Scientist: The target is a bacterial DUF4263 domain-containing protein: MTTVQELDLELSFPGAKAVIHFDDNDYHASSTVQRVDFIAEYEAHYLFIEIKDPDIPTAQNPAAFLAKFNSGKLVQSLAGKFRDTQFFRSAQGKNDRKVLYLVLLSMQSLDDALLLAKQDELRKAIPIRHADWADDCAASCIILNFEQWKRQFGEQSLRRISEGAA

The starting nanobody, numbered sequentially along its chain, is: QVQLQESGGGLVQPGGSLRLSCAASGSISNAFEIGWYRQAPGKQREPVAISLFGGSPLYAEPVKGRFTISRDNAQNKVYLQMNSLKPEDTAVYYCWLLVLEDDGGSWGQGTQVTVSS

In silico complex, binder last:
Amino acid sequence: MTTVQELDLELSFPGAKAVIHFDDNDYHASSTVQRVDFIAEYEAHYLFIEIKDPDIPTAQNPAAFLAKFNSGKLVQSLAGKFRDTQFFRSAQGKNDRKVLYLVLLSMQSLDDALLLAKQDELRKAIPIRHADWADDCAASCIILNFEQWKRQFGEQSLRRISEGAA
Amino acid sequence: QVQLQESGGGLVQPGGSLRLSCAASGSISNAFEIGWYRQAPGKQREPVAISLFGGSPLYAEPVKGRFTISRDNAQNKVYLQMNSLKPEDTAVYYCWLLVLEDDGGSWGQGTQVTVSS
């Protein structure tokens, strides 16, 4: 079981063949190409994973994150990361499988309808599909909270490091 | 790849109810995402109700409290109960299923819902 860490969060991806810390400085530190946090590789698909943790216990400016969320800046940033990551992967010759874009968002106060609306806004901003394209550029784009992540990947797939020294 | 077929659409008066059904050709028990989307004429397809595996459903604001998504894993069916229908609910409704093991998601063909007096 491959385990990775992003700040105060520990994640695992049961069944993944590999997990790449894709925005690590040891991988092509190009300042002109954005990158998602992780790529998890499976037999038939890739996961592109971006993590936003405004609820990290040491957070000092939750109003700033909310402003970014409400203004559409968060969506534009997430869309840019996906597009640049796809470009980078295509240039590596690793565009041989379908991609699922997962955004893990810790924001506990987020209303469910607002989460769904932001997910849809993100899908359109990437965009996942265009009338001129033969196929969608991703299988889907999903914003998950912690509970939804654990339901999908297992209870042990995600923990906040500061809350539980195991 | 799983095949999806919607049914249960039709013409209904405002305030009425419809129940949409989506039959899947394979198991939905391990689906990453199950949902209903809709597309009104001249508009982009938009989410209505989404259920992630094992989680509570998410509803779009215009349908919250009026629509209920449910599933029958034994029969591989997904439902959308639509109550208190309004003219703005008029659209083609699409079933969506994402199974990671099957290399992506599947859309149904859509079922028309028309709310008009």

Colleague: All structures and outcomes here are computed predictions, not measurements.

Scientist: Is the interaction likely to be reinforced by valine in place of the binder's Leu98 and phenylalanine in place of its Leu100?

Colleague: No, it is predicted to be undermined. Position 98 stays marginal, while Phe100 keeps target His45 but loses target Leu100. Binder Gly54 also loses its backbone hydrogen bond to target Arg151.

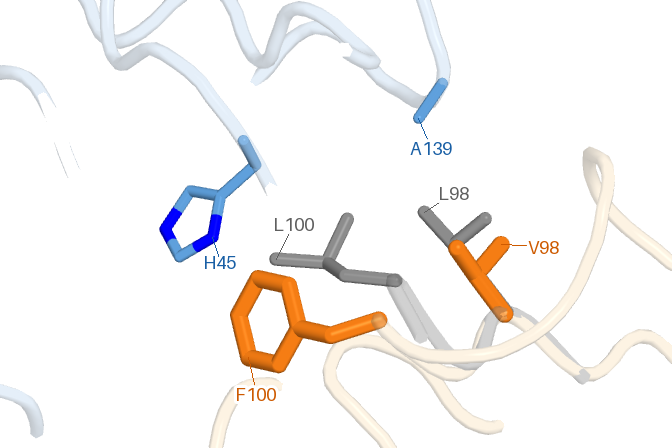
Val98 and Phe100 (orange), with the old side chains (gray) overlaid on the new pose, near target His45 and Ala139 (blue). Throughout, dashed lines are the polar contacts of just the one model drawn; the description keeps to bonds found in a majority of the models.

Scientist: How is the thermodynamic favourability of binding affected by leucine in place of Phe32 and threonine in place of Glu33?

Colleague: It is predicted to fall sharply, with no reliable pose. Phe32 lies against target Leu100, Leu102, Ile142 and Gln152, and Glu33 forms a salt bridge with target Arg123. Losing both ring and charge plausibly removes two anchors.

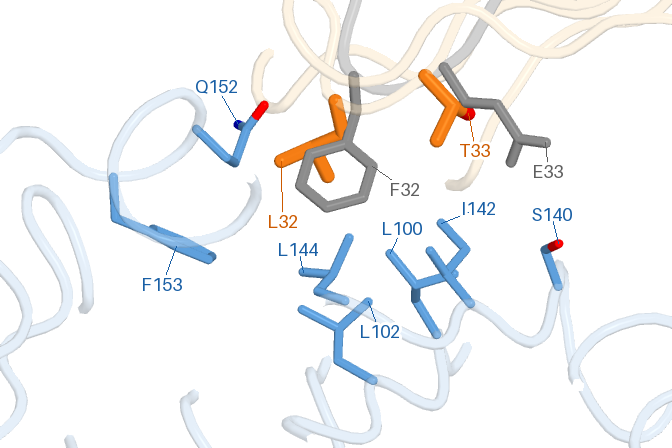
Leu32 and Thr33, with target Leu100, Leu102, Ile142 and Gln152.

Scientist: Does glycine in place of Leu52, with phenylalanine in place of Leu98, help or hurt?

Colleague: It hurts badly in the prediction, leaving the binder's placement uncertain. Glycine has no side chain to replace Leu52's packing against target Ile142 and Gln148, and a ring at 98 may crowd the interface.

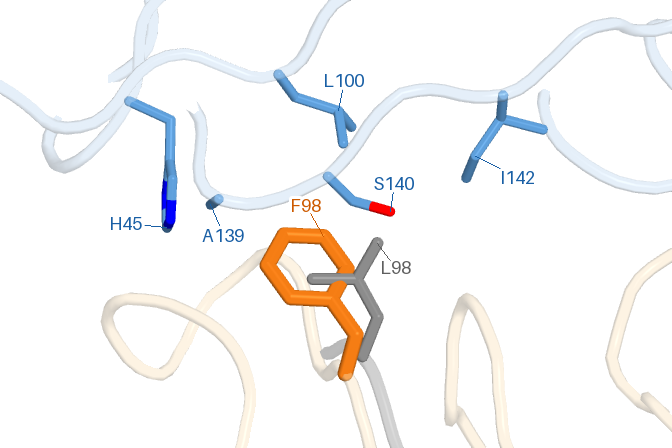
Phe98, with target Leu100, Ser140 and Ile142.

Scientist: What would you anticipate from glutamate in place of Phe53, isoleucine in place of Leu58 and phenylalanine in place of Leu100?

Colleague: A predicted decline. Ile58 adds target Leu116, and Phe100 adds target Tyr42, Leu47 and Phe153, but binder Leu52 loses target Ile142. Broader contact need not mean a better fit.

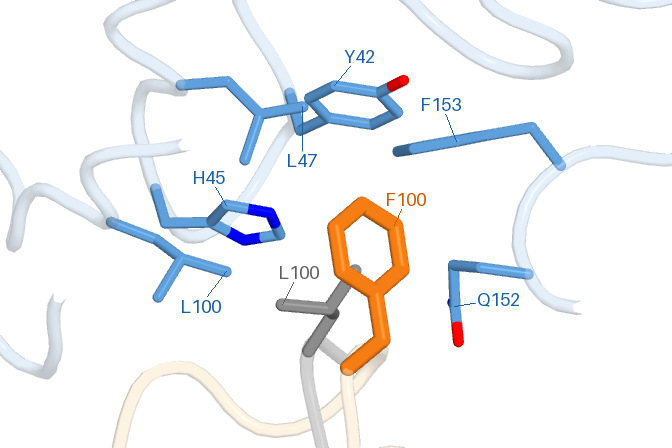
Phe100, with target Tyr42, His45, Leu47 and Phe153.

Scientist: How's binding affected by lysine in place of Gly55 and phenylalanine in place of Leu100?

Colleague: Very negatively, by prediction, and no dependable pose emerges. Gly55 grazes target Arg151, so lysine might bring charge repulsion, though Phe100 may also contribute.

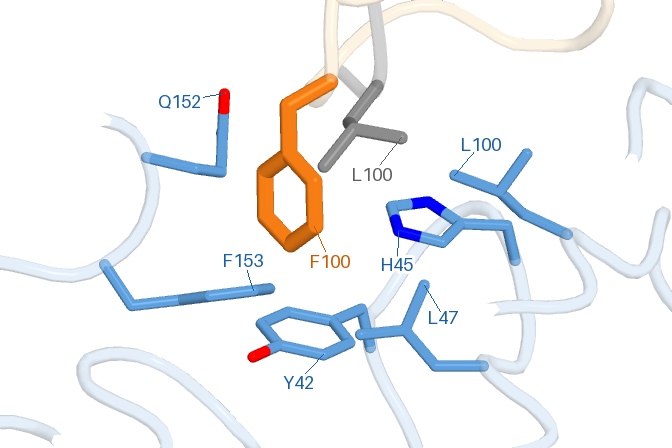
Phe100, with target His45, Leu47 and Leu100.

Scientist: I'm tempted to drop the design with serine in place of Gly54 and aspartate in place of Leu58. Would I miss a better binder?

Colleague: No, drop it; predicted binding declines steeply, without a trustworthy pose. Leu58 rests on target Asp112, which aspartate would probably repel. Serine might also disturb Gly54's backbone bond to target Arg151.

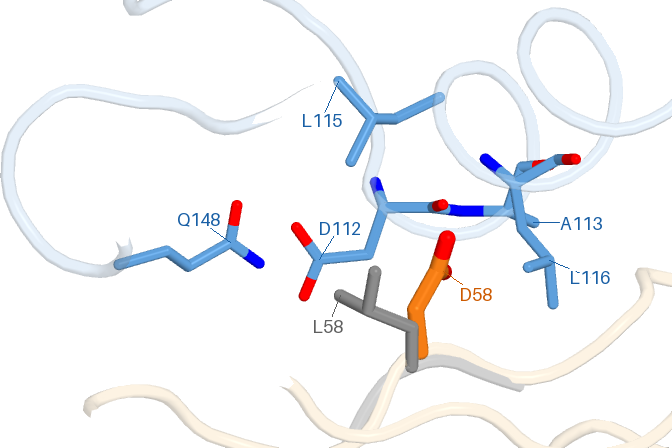
Asp58 overlaid on the earlier pose, with target Asp112, Leu115 and Leu116.

Scientist: Is the interaction likely to be reinforced by glutamate in place of Phe53 and isoleucine in place of Val99?

Colleague: Yes, it is predicted to be reinforced, and this becomes the current lead. The contacts don't explain why. Glu53 only brushes target Gln152, and position 99 makes no steady contact before or after. Binder Phe32 even loses target Leu102, and Gly54 its bond to target Arg151.

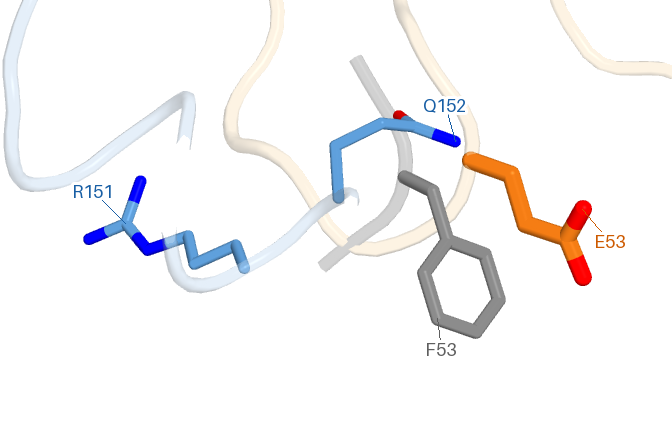
Glu53, with target Arg151 and Gln152.

Scientist: How does the favourability of binding respond to leucine in place of Glu101 and serine in place of Asp103?

Colleague: It is computed to fall far below the current lead's, with the pose unresolved. Glu101 only skims target Ala44, and Asp103 target Lys98. Losing attraction to that lysine may matter, but such light contacts explain little.

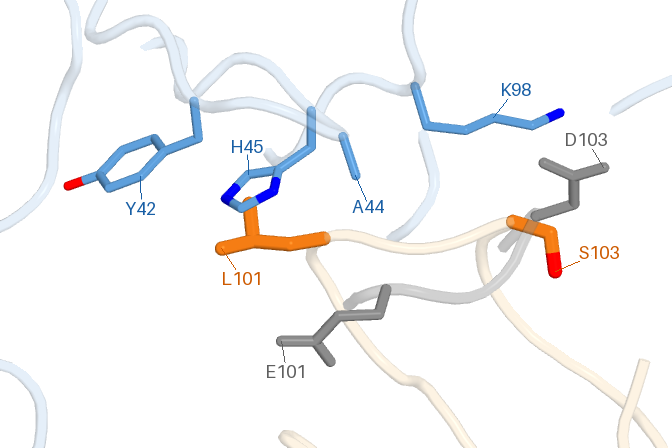
Leu101 and Ser103 overlaid on the earlier pose, with target Ala44 and Lys98.

Scientist: Does tryptophan in place of Phe32, with methionine in place of Leu58, help or hurt?

Colleague: It helps predicted binding, and both mutations join the current lead. Trp32 keeps target Leu100 and Gln152 and trades Ile142 for Leu102 and Phe153, so the larger ring may fill this greasy patch better. Flexible Met58 keeps target Asp112 and swaps Leu116 for Leu115. Target Ser140 gains packing from binder Leu98 but loses a hydrogen bond from Glu33.

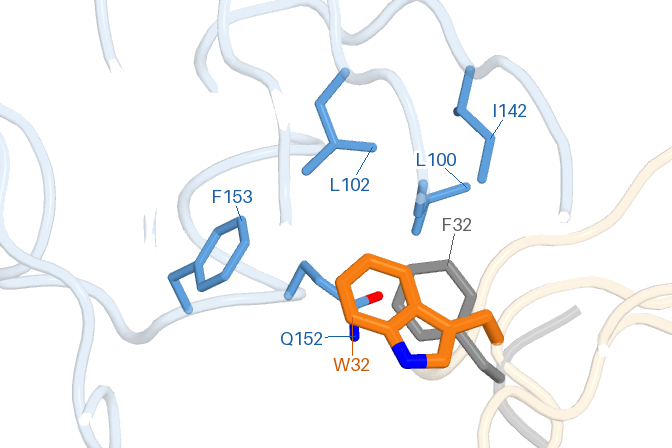
Trp32, with target Leu100, Leu102, Gln152 and Phe153.

Scientist: If you tried methionine in place of Pro57 and tyrosine in place of Leu100, what would you anticipate?

Colleague: A large predicted decline. Position 57 still only grazes target Asp112, while Tyr100 keeps target His45 but loses target Leu100, suggesting the ring fits poorly. New hydrogen bonds from binder Glu53 and Ser56 to target Gln152 and Arg151 apparently don't compensate.

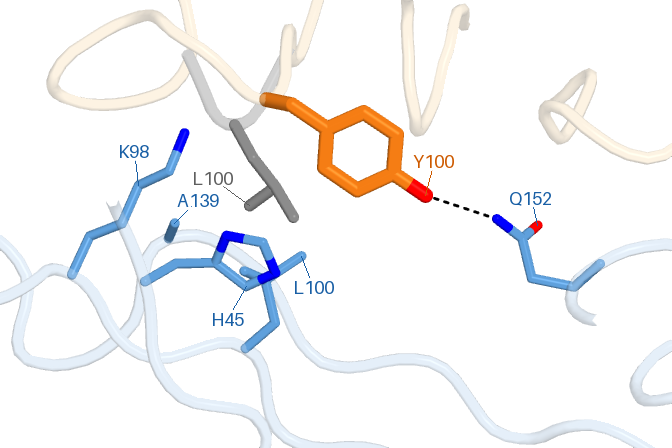
Tyr100, with target His45, Lys98 and Leu100.

Scientist: How's binding affected by phenylalanine in place of Trp32 and histidine in place of Met58?

Colleague: Very negatively, as modelled. Phe32 regains target Ile142 but gives up Leu102 and Phe153, while His58 gains a hydrogen bond to target Gln148 and loses Leu115. That fits a preference for tryptophan, though neither mutation is isolated.

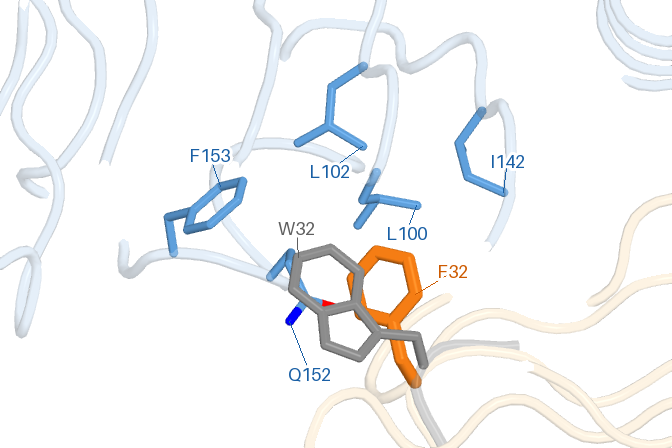
Phe32, with target Leu100, Leu102, Ile142 and Phe153.

Scientist: Would I miss a better binder by dropping aspartate in place of both Leu52 and Gly104?

Colleague: No, binding is expected to be far worse. Asp52 gains a salt bridge to target Arg151 but gives up packing against Ile142 and Gln148, and position 104 stays peripheral. The packing is probably worth more than the charge pair.

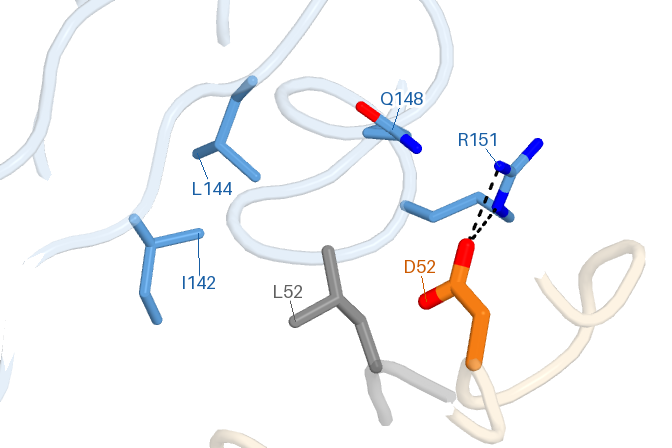
Asp52, with target Ile142, Gln148 and Arg151.

Scientist: Is the interaction likely to be reinforced by leucine in place of Ile50, arginine in place of Glu53 and valine in place of Leu100?

Colleague: Yes, the prediction improves, and all three enter the current lead. Leu50 keeps target Leu116. Where glutamate barely reached target Gln152, Arg53 makes hydrogen bonds to it, including through the backbone. Compact Val100 holds target His45 and Leu100 and adds Ala139. Binder Trp32 and Glu101 now pack against target Leu47 and Ala44 respectively, perhaps reflecting a closer fit.

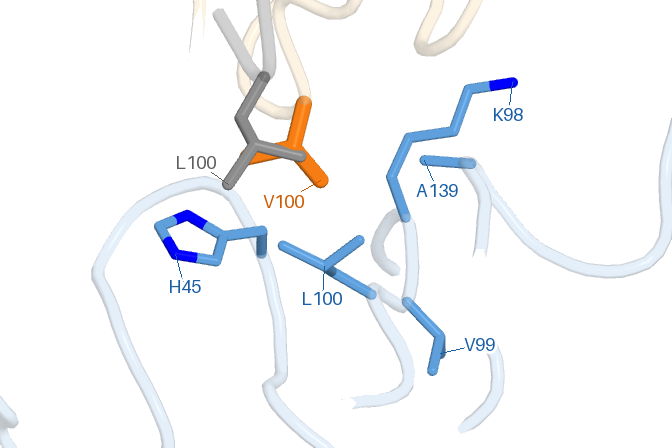
Val100, with target His45, Leu100 and Ala139.

Scientist: How is the favourability of binding affected by proline in place of Gly54 and isoleucine in place of both Tyr59 and Gly104?

Colleague: It is predicted to go down. Pro54 loses a light touch on target Arg151, and both isoleucines stay marginal. The cost may be indirect, since binder Trp32, Met58 and Val100 lose target Leu47, Leu115 and Ala139 respectively.

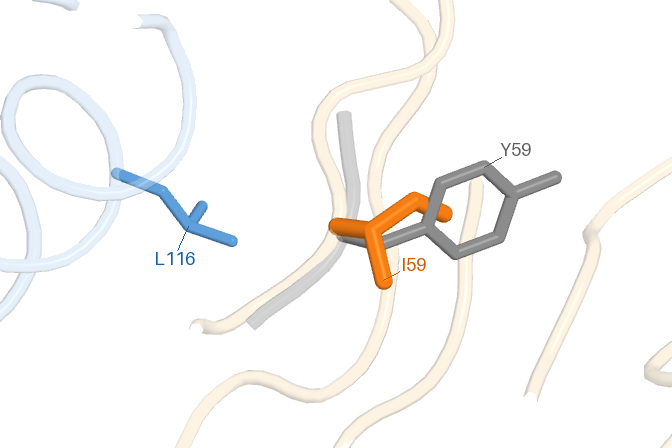
Ile59, with target Leu116.

Scientist: Does phenylalanine in place of Met58, with isoleucine in place of Leu98, help or hurt?

Colleague: It hurts predicted binding greatly. Phe58 leaves target Asp112 and Leu115 for Leu116, Leu144 and Gln148, and Ile98 loses target Ile142. Binder Trp32 also loses target Leu47 and Gln152, so these stiffer shapes may shift the whole interface.

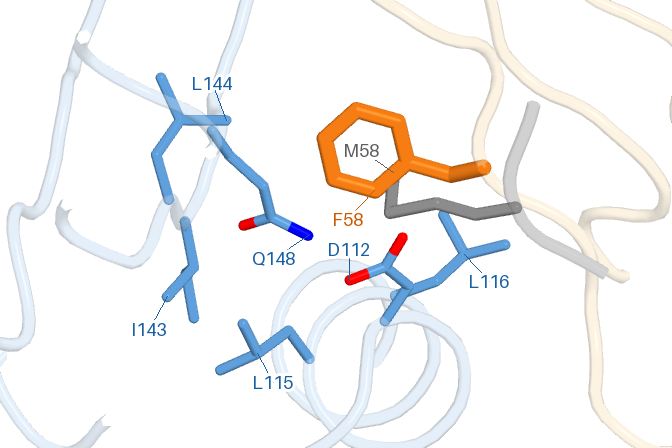
Phe58, with target Asp112, Leu116, Leu144 and Gln148.

Scientist: What would you anticipate from arginine in place of Trp32, methionine in place of Arg53 and alanine in place of Gly54?

Colleague: A steep predicted decline. Arg32 merely brushes target His45 and Leu100, and its charge probably suits the hydrophobic patch poorly. Met53 keeps only the backbone bond to target Gln152, although Ala54 adds another.

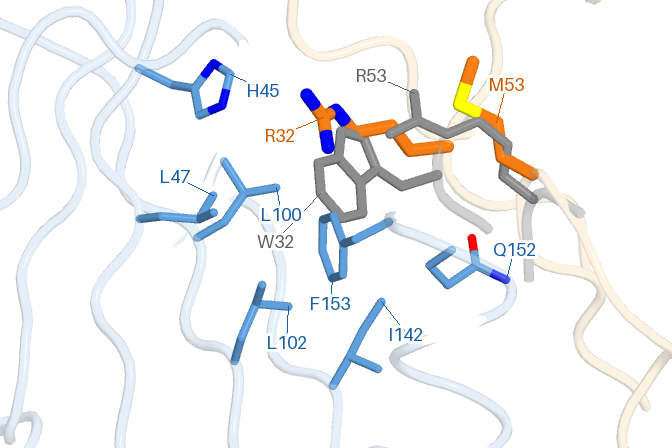
Arg32 and Met53, with target His45, Leu100 and Gln152.

Scientist: Which design is best overall?

Colleague: The current lead, carrying Trp32, Leu50, Arg53, Met58, Ile99 and Val100. It is predicted to bind far better than the start, with a confidently modelled interface: QVQLQESGGGLVQPGGSLRLSCAASGSISNAWEIGWYRQAPGKQREPVALSLRGGSPMYAEPVKGRFTISRDNAQNKVYLQMNSLKPEDTAVYYCWLLIVEDDGGSWGQGTQVTVSS

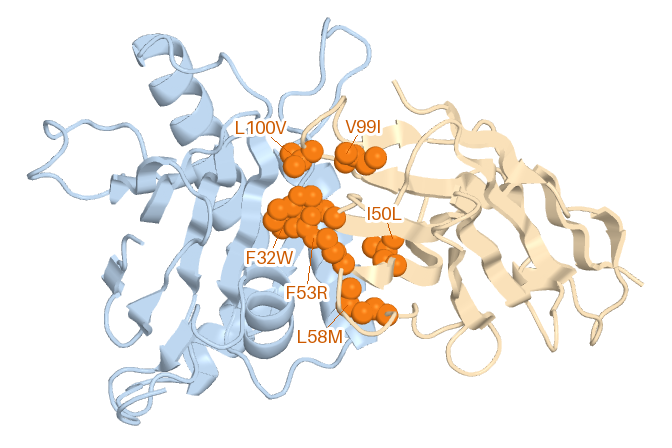
The final complex, with the target pale blue, the binder pale orange and the mutated side chains as orange spheres.

Scientist: What does this target want from a binder?

Colleague: The predictions favour a large aromatic at binder position 32, against target Leu47, Leu100, Leu102 and Phe153. Around it they favour aliphatic side chains: Leu52 and Leu98 on target Ile142, Leu50 on target Leu116, Met58 on target Asp112 and Leu115, and a compact Val100 by target His45. Polar support comes from binder Glu33 and Tyr37 bonding to target Arg123, and from Arg53 bonding to target Gln152.

They disfavour designs with rings at 58, 98 or 100, charges at 32, 52 or 58, or the acids at 33, 101 and 103 removed. Every design changes several residues together, so each single-position preference remains an inference.